Biochemist: The target is a bacterial DNA polymerase beta domain protein region: MLDLSPTEQAEIREILARILPEKTEAWVFGSRATSRARRFSDLDLLIRADAPLSFGMLAELEEAFSESDLPFRVDVVDAHRISDEFRAHITAELQHFPVNAGGR

The starting nanobody, numbered sequentially like the target, is: EVQLVESGGGLVQPGGSLTLSCAASGFSVSDNSIAWYRQAPGKKRELVAIIPSDGKADYMDSVKGRFTISRDNAKNSVYLQMNSLRAEDTAVYYCATRYWSGGDVERVWGQGTLVTVSS

The two are predicted to dock like this:
């Protein structure tokens, strides 16, 4: 179960859908995926598109989350740019976050 | 203790070159993605280059062909070779990684090294 309100989920989804390619998958990991988050704990997002996200796209995401109404920081991690060791550590706690599920 | 220490910054003329070093301790650079960021005065920190564990480096568009990131596993260090430097490359340069620490993810930054490109 994700430790995010429906309003927070909707805002995150809008930002991801606006900036990311259509075939992009997202997951939550860390404290908000494992029911250990505090109110202002960061949100850790793992993002996977067909190719690594461009540096410009990452900057757009950082700016959009920074200017959002979310009460916490959002850390975007590109699945194409993590080590096998890091991936192994987070795999069991990943919780899918639908990006293109706006009614579909 | 996980730590990153940058060095190699300095004053250089446009068109010149510098090599930045990022020495890691407490973890292996061969097993982690290491990135270089930079922050100019009054600007947001921006991602400059990244070298993942598989070695397939990537760069921001404005530095492609001028900057090269590399890793030396024996010295547990990452380098940024900066050629054809321009005034707009003036910034504090930081290396960074994400590290898994006992069930949690930590973003680890160095203290930074200043690069000034000025005639």
């Amino acid at each position: 179960m994700l430790d995010l309100s429906p309003t927070e989920q909707a805002e995150i989804r809008e930002i991801l859908a606006r900036i990311l390619p259509e075939k992009t998958e997202a997951w939550v990991f860390g404290s908000r995926a494992t029911s250990r988050a505090r109110r202002f704990s960061d949100l850790d997002l793992l993002i996977r598109a067909d190719a690594p996200l461009s540096f410009g796209m990452l900057a757009e995401l950082e700016e959009a989350f920074s200017e959002s109404d979310l009460p916490f920081r959002v850390d975007v991690v590109d699945a194409h740019r993590i080590s096998d060791e890091f991936r192994a550590h987070i795999t069991a706690e990943l919780q899918h976050f639908p990006v293109n599920a706006g009614g579909r | 203790e996980v730590q990153l220490v940058e060095s190699g910054g300095g004053l250089v003329q446009p068109g010149g070159s510098l090599t930045l070093s990022c020495a890691a301790s407490g973890f292996s650079v061969s097993d982690n993605s290491i990135a270089w960021y930079r922050q100019a005065p009054g600007k947001k920190r921006e991602l400059v280059a990244i070298i993942p564990s598989d070695g397939k480096a990537d760069y921001m568009d404005s530095v492609k062909g001028r900057f090269t990131i590399s890793r030396d596993n024996a010295k547990n260090s990452v380098y940024l070779q900066m050629n054809s430097l321009r005034a707009e490359d003036t910034a504090v340069y930081y290396c960074a990684t994400r590290y898994w620490s006992g069930g949690d993810v930590e973003r680890v930054w160095g203290q930074g090294t200043l690069v000034t490109v000025s005639s």

All structures and binding changes here are computed predictions, not measurements.

Does p.Trp100Phe leave predicted binding unchanged?

Structural biologist: Yes, essentially, so the parent sequence stays. Trp100, in the binder's CDR3, lies against target Phe86, His89 and Ile90 and hydrogen-bonds to His89. Phenylalanine keeps the packing with His89 and Ile90, while binder Lys44 gains contact with target Glu63. The hydrogen bond seems dispensable when an aromatic ring remains.

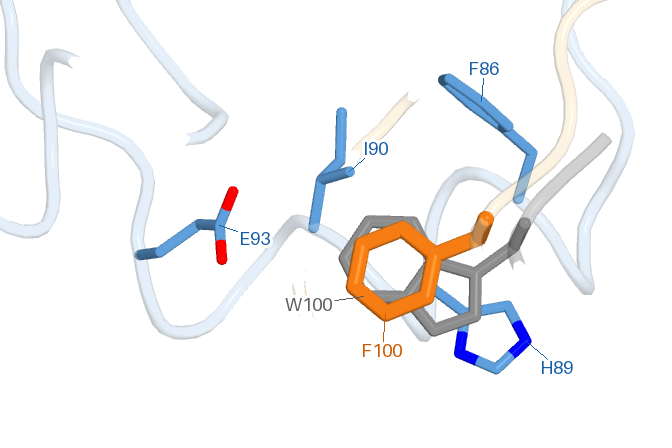
The p.Trp100Phe replacement, with the old side chain gray, the new one orange, and target Phe86, His89, Ile90 and Glu93 blue. Each close-up shows one of several predicted models, with close polar atoms joined by dashes; the discussion ignores those that don't recur across predictions.

Biochemist: Is the p.Trp100Gln design worth pursuing for binding?

Structural biologist: No, it is predicted to bind far worse, and the nanobody has no reliable placement on the target. A flexible, polar glutamine probably cannot cover the largely hydrophobic patch around target Phe86 as a ring does.

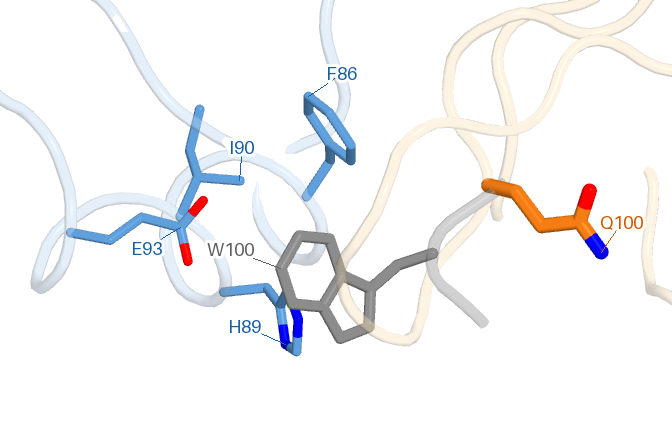
The p.Trp100Gln replacement with target Phe86, His89, Ile90 and Glu93.

Biochemist: Is binding impaired by p.Asp58Glu + p.Arg98Leu?

Structural biologist: Not at all; predicted binding is enhanced, and this becomes the parent sequence. In CDR2, Glu58 keeps the aspartate's contact with target Phe55 and its salt bridge to Arg81. In CDR3, Leu98 gives up a salt bridge to target Asp75 and a hydrogen bond to the Val76 backbone, but still meets Val77 and adds Phe86. Binder Lys44 also settles against target Glu63. The longer acid or the added hydrophobic contact could be responsible.

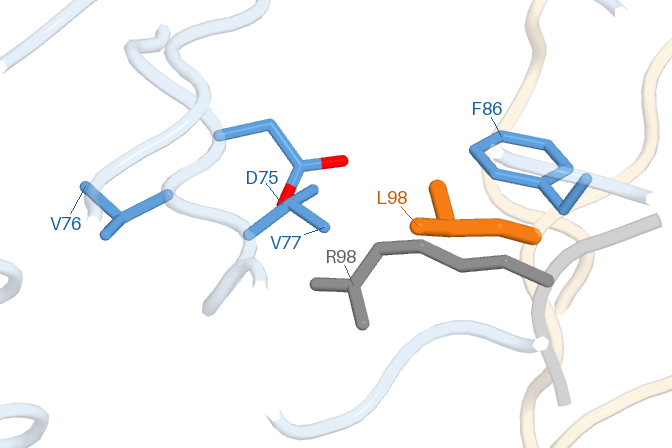
The p.Arg98Leu replacement with target Asp75, Val76, Val77 and Phe86.

Biochemist: What is your verdict on p.Pro52Thr: a help, a hindrance, or neither?

Structural biologist: A help, in the prediction, and it is carried forward. The CDR2 proline has no consistent target contact, whereas threonine rests against target Arg81. It may help enclose a residue that binder Ile50 and Glu58 already engage.

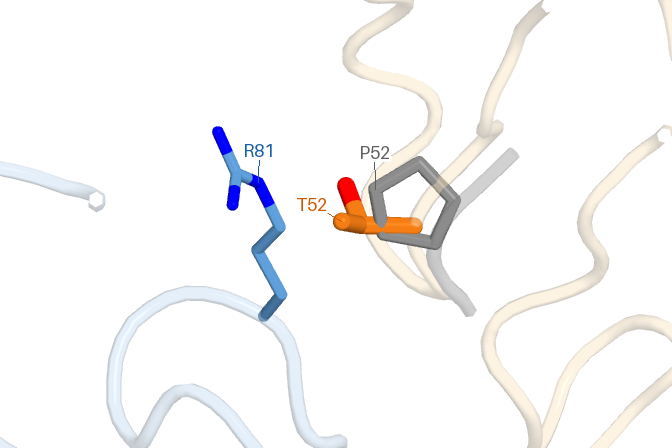
The p.Pro52Thr replacement beside target Arg81.

Biochemist: Tell me plainly whether p.Asp31His + p.Ser33Thr + p.Gly103Pro helps or harms binding.

Structural biologist: It helps predicted binding, and all three join the parent sequence. In CDR1, Asp31 puts a negative charge near target Glu85; histidine hydrogen-bonds to that glutamate instead and keeps the backbone bond to target Ser83. Thr33 preserves serine's hydrogen bond to the target's Arg81 backbone. In CDR3, Pro103 retains a backbone bond to target Arg36 and adds packing there. Less repulsion and more packing are plausible reasons, but no single replacement can take the credit.

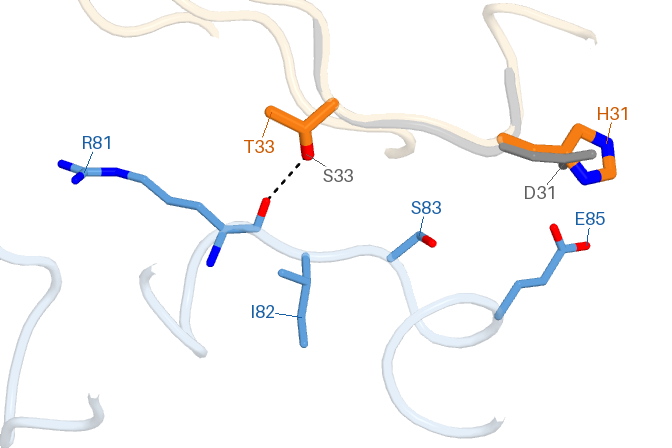
The p.Asp31His + p.Ser33Thr replacements with target Arg81, Ile82, Ser83 and Glu85.

Biochemist: In the computational model, does p.His31Ile + p.Ile50Gly tighten or loosen the complex?

Structural biologist: It loosens the modelled complex greatly, leaving no trustworthy arrangement. Isoleucine cannot make histidine's hydrogen bond to target Glu85, and glycine removes the CDR2 side chain that touches both target Phe55 and Arg81. Either loss could contribute.

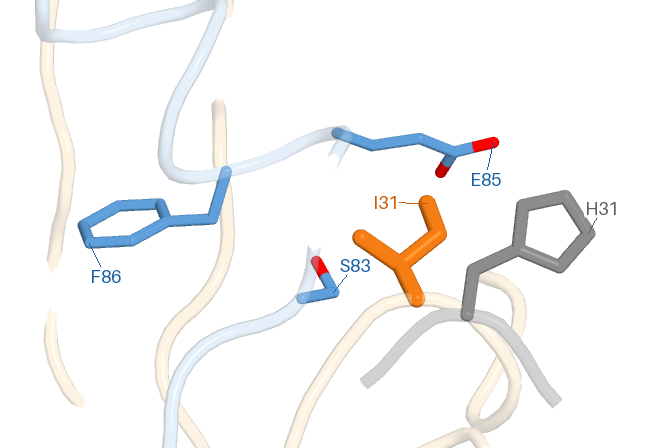
The p.His31Ile replacement, overlaid on the parent's pose, with target Ser83, Glu85 and Phe86.

Biochemist: Does p.His31Leu + p.Ser53Leu + p.Arg107Gln leave binding unchanged?

Structural biologist: No, predicted binding drops sharply, and the new contacts cannot be read with confidence. The replacements remove the side chain that bonds to target Glu85 and the CDR3 charge that pairs with target Asp75. They also add bulk in CDR2, where Ser53 only grazes target Ser83. Their effects cannot be separated.

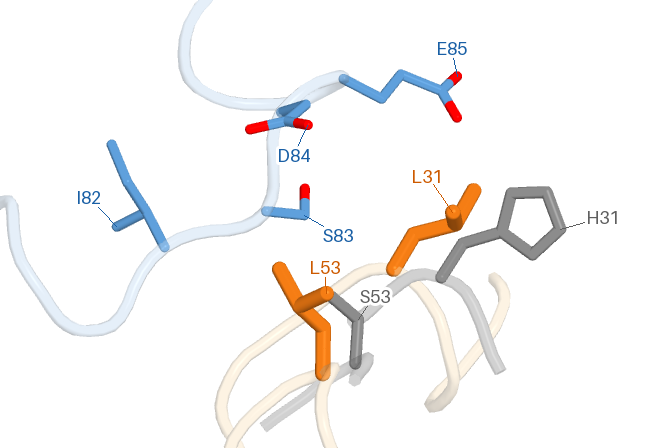
The p.His31Leu + p.Ser53Leu replacements with target Ile82, Ser83, Asp84 and Glu85.

Biochemist: Is p.Trp100Val worth pursuing?

Structural biologist: No, it is expected to bind worse. Valine touches target Phe86 and His89, as tryptophan does in the parent sequence, but a small branched side chain presumably covers less of them than an aromatic ring.

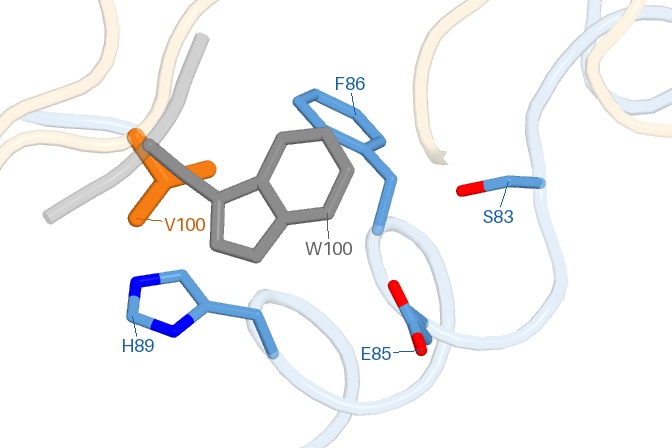
The p.Trp100Val replacement with target Ser83, Glu85, Phe86 and His89.

Biochemist: Is binding impaired by p.Ser53Lys + p.Glu58Arg + p.Pro103Ser?

Structural biologist: Yes, severely in the prediction, with no dependable binding geometry. Arg58 puts a positive charge where glutamate pairs with target Arg81, so repulsion is plausible. But Lys53 also adds length and charge near target Ser83, and Ser103 lacks the ring that meets target Arg36.

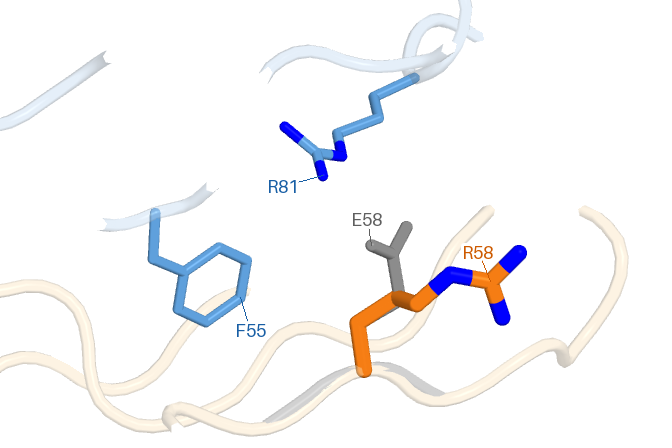
The p.Glu58Arg replacement, overlaid on the parent's pose, with target Phe55 and Arg81.

Biochemist: And your verdict on p.Ser53Arg alone: help, hindrance, or neither?

Structural biologist: A large predicted hindrance, with no convincing complex. Serine's light contact with target Ser83 hardly explains that. My inference is that a long, positive side chain fits poorly here, perhaps through crowding or the nearby target Arg87.

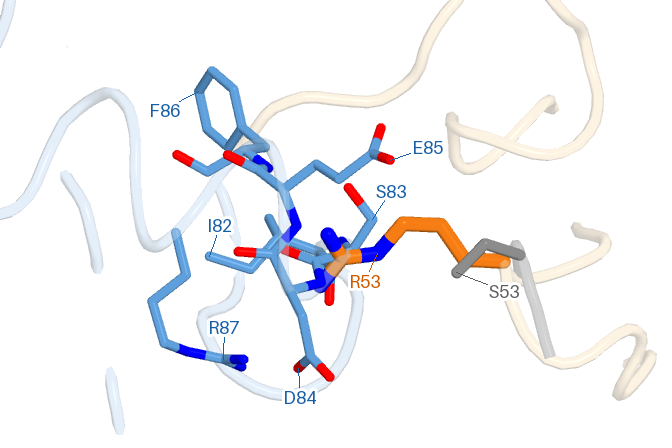
The p.Ser53Arg replacement, overlaid on the parent's pose, with target residues Ile82 through Arg87.

Biochemist: Does p.His31Asp + p.Ile50Gly + p.Trp100Pro help or harm?

Structural biologist: It harms predicted binding badly, and the nanobody's position becomes uncertain. It returns an acid to the neighborhood of target Glu85, removes the isoleucine against target Phe55 and Arg81, and takes the aromatic ring from target Phe86 and His89. Those costs may add up.

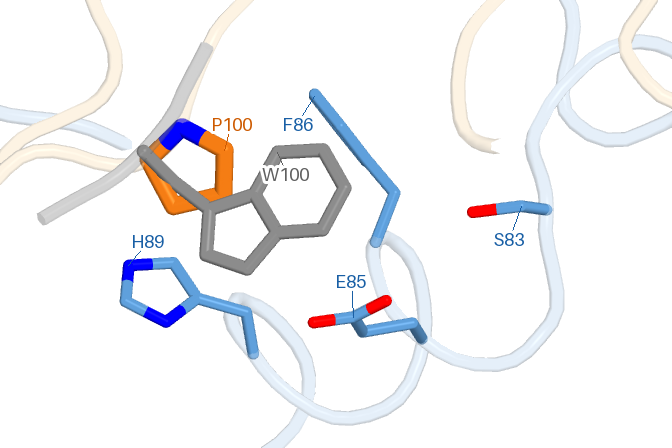
The p.Trp100Pro replacement with target Ser83, Glu85, Phe86 and His89.

Biochemist: Does p.His31Ile + p.Trp100Pro tighten or loosen the modelled complex?

Structural biologist: It loosens it in the model. Ile31 keeps the backbone bond to target Ser83 but loses contact with Glu85, while Pro100 still touches target Phe86 and His89. A defined complex survives here, unlike in both designs containing Gly50, which indirectly suggests that binder Ile50 matters.

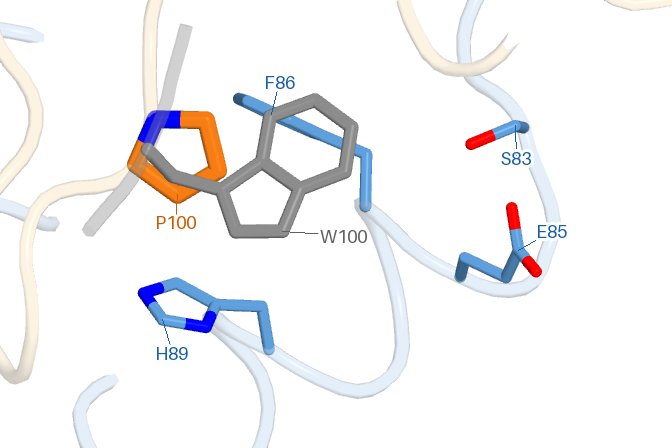
The p.Trp100Pro replacement near target Ser83, Glu85, Phe86 and His89.

Biochemist: Does p.His31Ile + p.Leu98Ile leave binding unchanged?

Structural biologist: No, computed binding goes down. Ile31 holds the backbone bond to target Ser83 and touches Glu85, but cannot hydrogen-bond to it through its side chain. Ile98 meets target Val77 and Phe86 just as leucine does. The cost could lie in a nonpolar group beside an acid, or in the altered branching at 98.

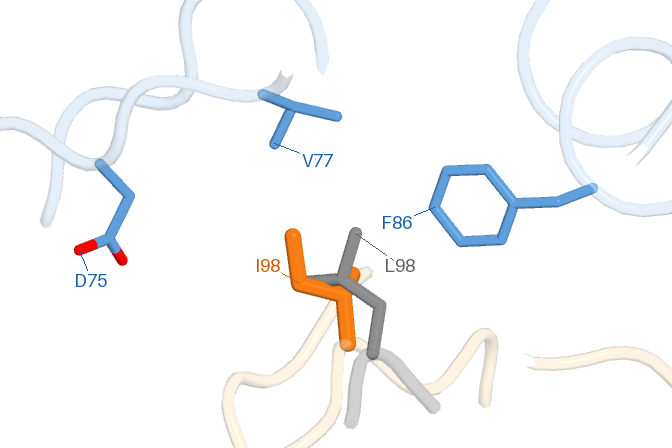
The p.Leu98Ile replacement with target Asp75, Val77 and Phe86.

Biochemist: Is the p.Ser53Glu + p.Tyr59Trp + p.Trp100Pro design worth pursuing?

Structural biologist: No, its predicted binding is worse. Glu53 contacts target Ser83 and Asp84 and bonds to the Asp84 backbone, but brings two negative charges together. Trp59 in CDR2, like tyrosine, only brushes target Phe55, and Pro100 offers a smaller surface to target Phe86 and His89. Elsewhere, binder His31 loses its hydrogen bond to target Glu85, binder Arg45 its salt bridge to target Glu62, and binder Met60 its contact with target Phe55. The blame may be shared.

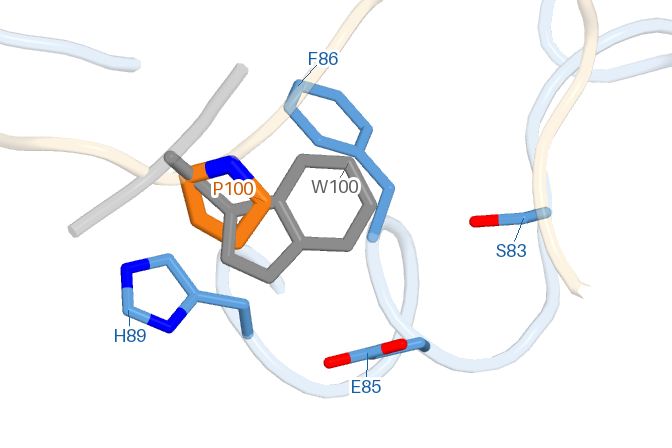
The p.Trp100Pro replacement alongside target Ser83, Glu85, Phe86 and His89.

Biochemist: Is binding impaired by p.Val29Ile?

Structural biologist: No, it is predicted to improve, and this becomes the parent sequence. Neither side chain at this CDR1 position makes steady contact with the target, so the contacts don't explain the gain.

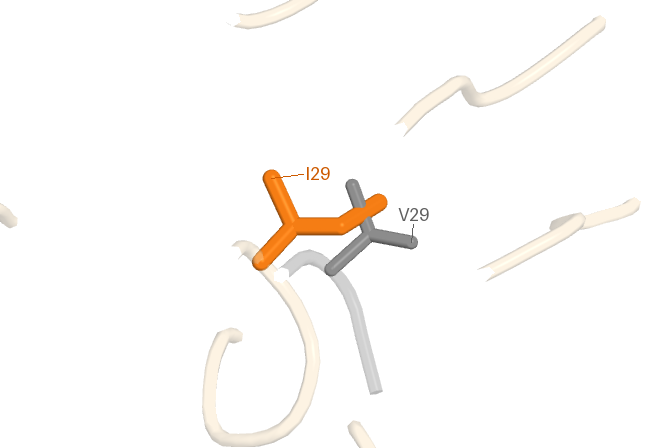
The p.Val29Ile replacement, with no target residue close enough to draw.

Biochemist: Would you call p.Leu98Arg a help, a hindrance, or neither?

Structural biologist: Neither, really; predicted binding is similar, and Leu98 stays. Arginine regains the salt bridge to target Asp75 and the bond to the Val76 backbone, keeps Val77 and loses Phe86. The trade looks about even. That hints that Glu58 contributes to the earlier paired gain, though the surrounding sequence now differs.

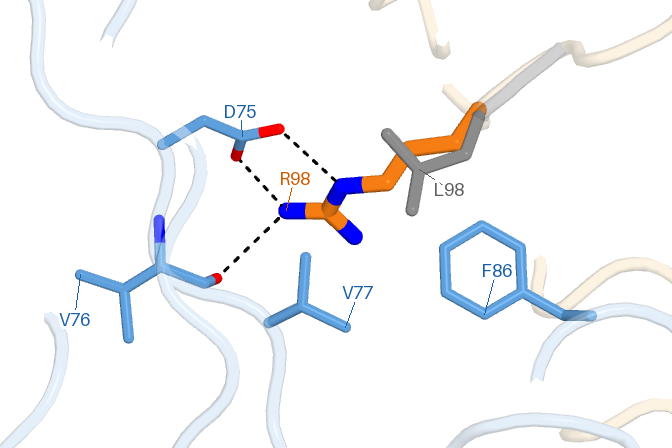
The p.Leu98Arg replacement with target Asp75, Val76, Val77 and Phe86.

Biochemist: Tell me plainly whether p.His31Asn helps or harms.

Structural biologist: Neither, by the prediction, so His31 stays. Asparagine keeps the backbone bond to target Ser83 and the packing against Glu85, without the hydrogen bond to that glutamate. That bond therefore seems unnecessary, and a neutral polar side chain may be enough.

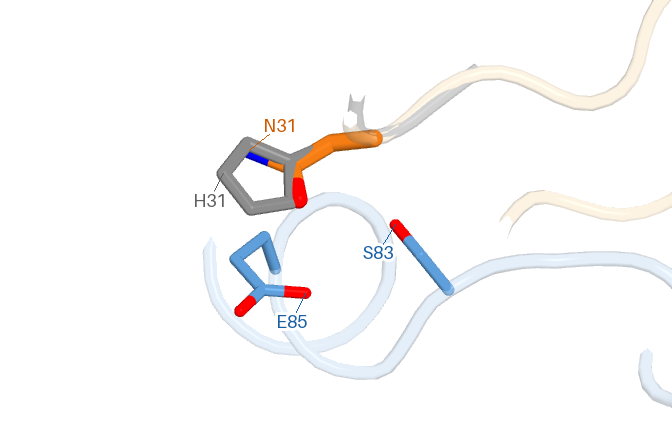
The p.His31Asn replacement with target Ser83 and Glu85.

Biochemist: Which design is best overall?

Structural biologist: The one carrying p.Val29Ile + p.Asp31His + p.Ser33Thr + p.Pro52Thr + p.Asp58Glu + p.Arg98Leu + p.Gly103Pro. It is predicted to bind far better than the start, with a confidently modelled interface.

Its sequence is: EVQLVESGGGLVQPGGSLTLSCAASGFSISHNTIAWYRQAPGKKRELVAIITSDGKAEYMDSVKGRFTISRDNAKNSVYLQMNSLRAEDTAVYYCATLYWSGPDVERVWGQGTLVTVSS

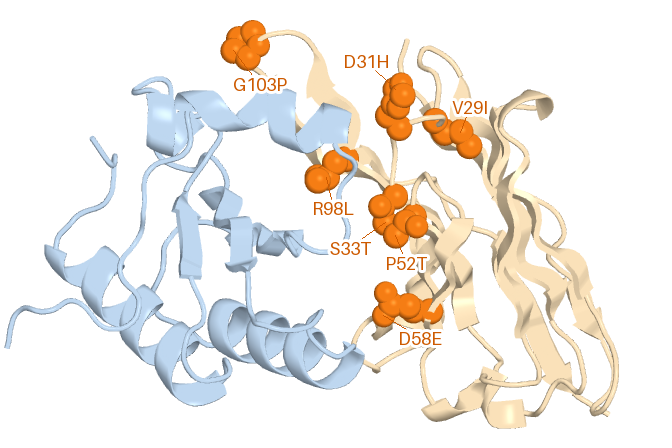
The whole final complex, with the target pale blue, the binder pale orange, and side chains that differ from the start as orange spheres.

Biochemist: What does this target want from a binder?

Structural biologist: The predictions favor covering two hydrophobic areas. Binder Leu47, Ile50 and Met60 gather around target Phe55, while binder Leu98, Trp100 and Val105 surround target Phe86. Position 100 does best with an aromatic ring, and 98 accepts either leucine's packing or arginine's polar bonds.

Around those areas, the favored design matches charges: binder Glu58 with target Arg81, and likewise Lys44 with Glu63, Arg45 with Glu62, Asp104 with Arg36, and Arg107 with Asp75, though none of these pairs is tested alone. The predictions also favor threonine at binder position 52, isoleucine at 29, histidine or asparagine at 31, and keeping the small serine at 53.

They argue most directly against glutamine or valine at 100 and arginine at 53. Glycine at 50, arginine at 58, proline at 100 and aliphatic side chains at 31 also look unfavorable, but that evidence comes only from combined replacements.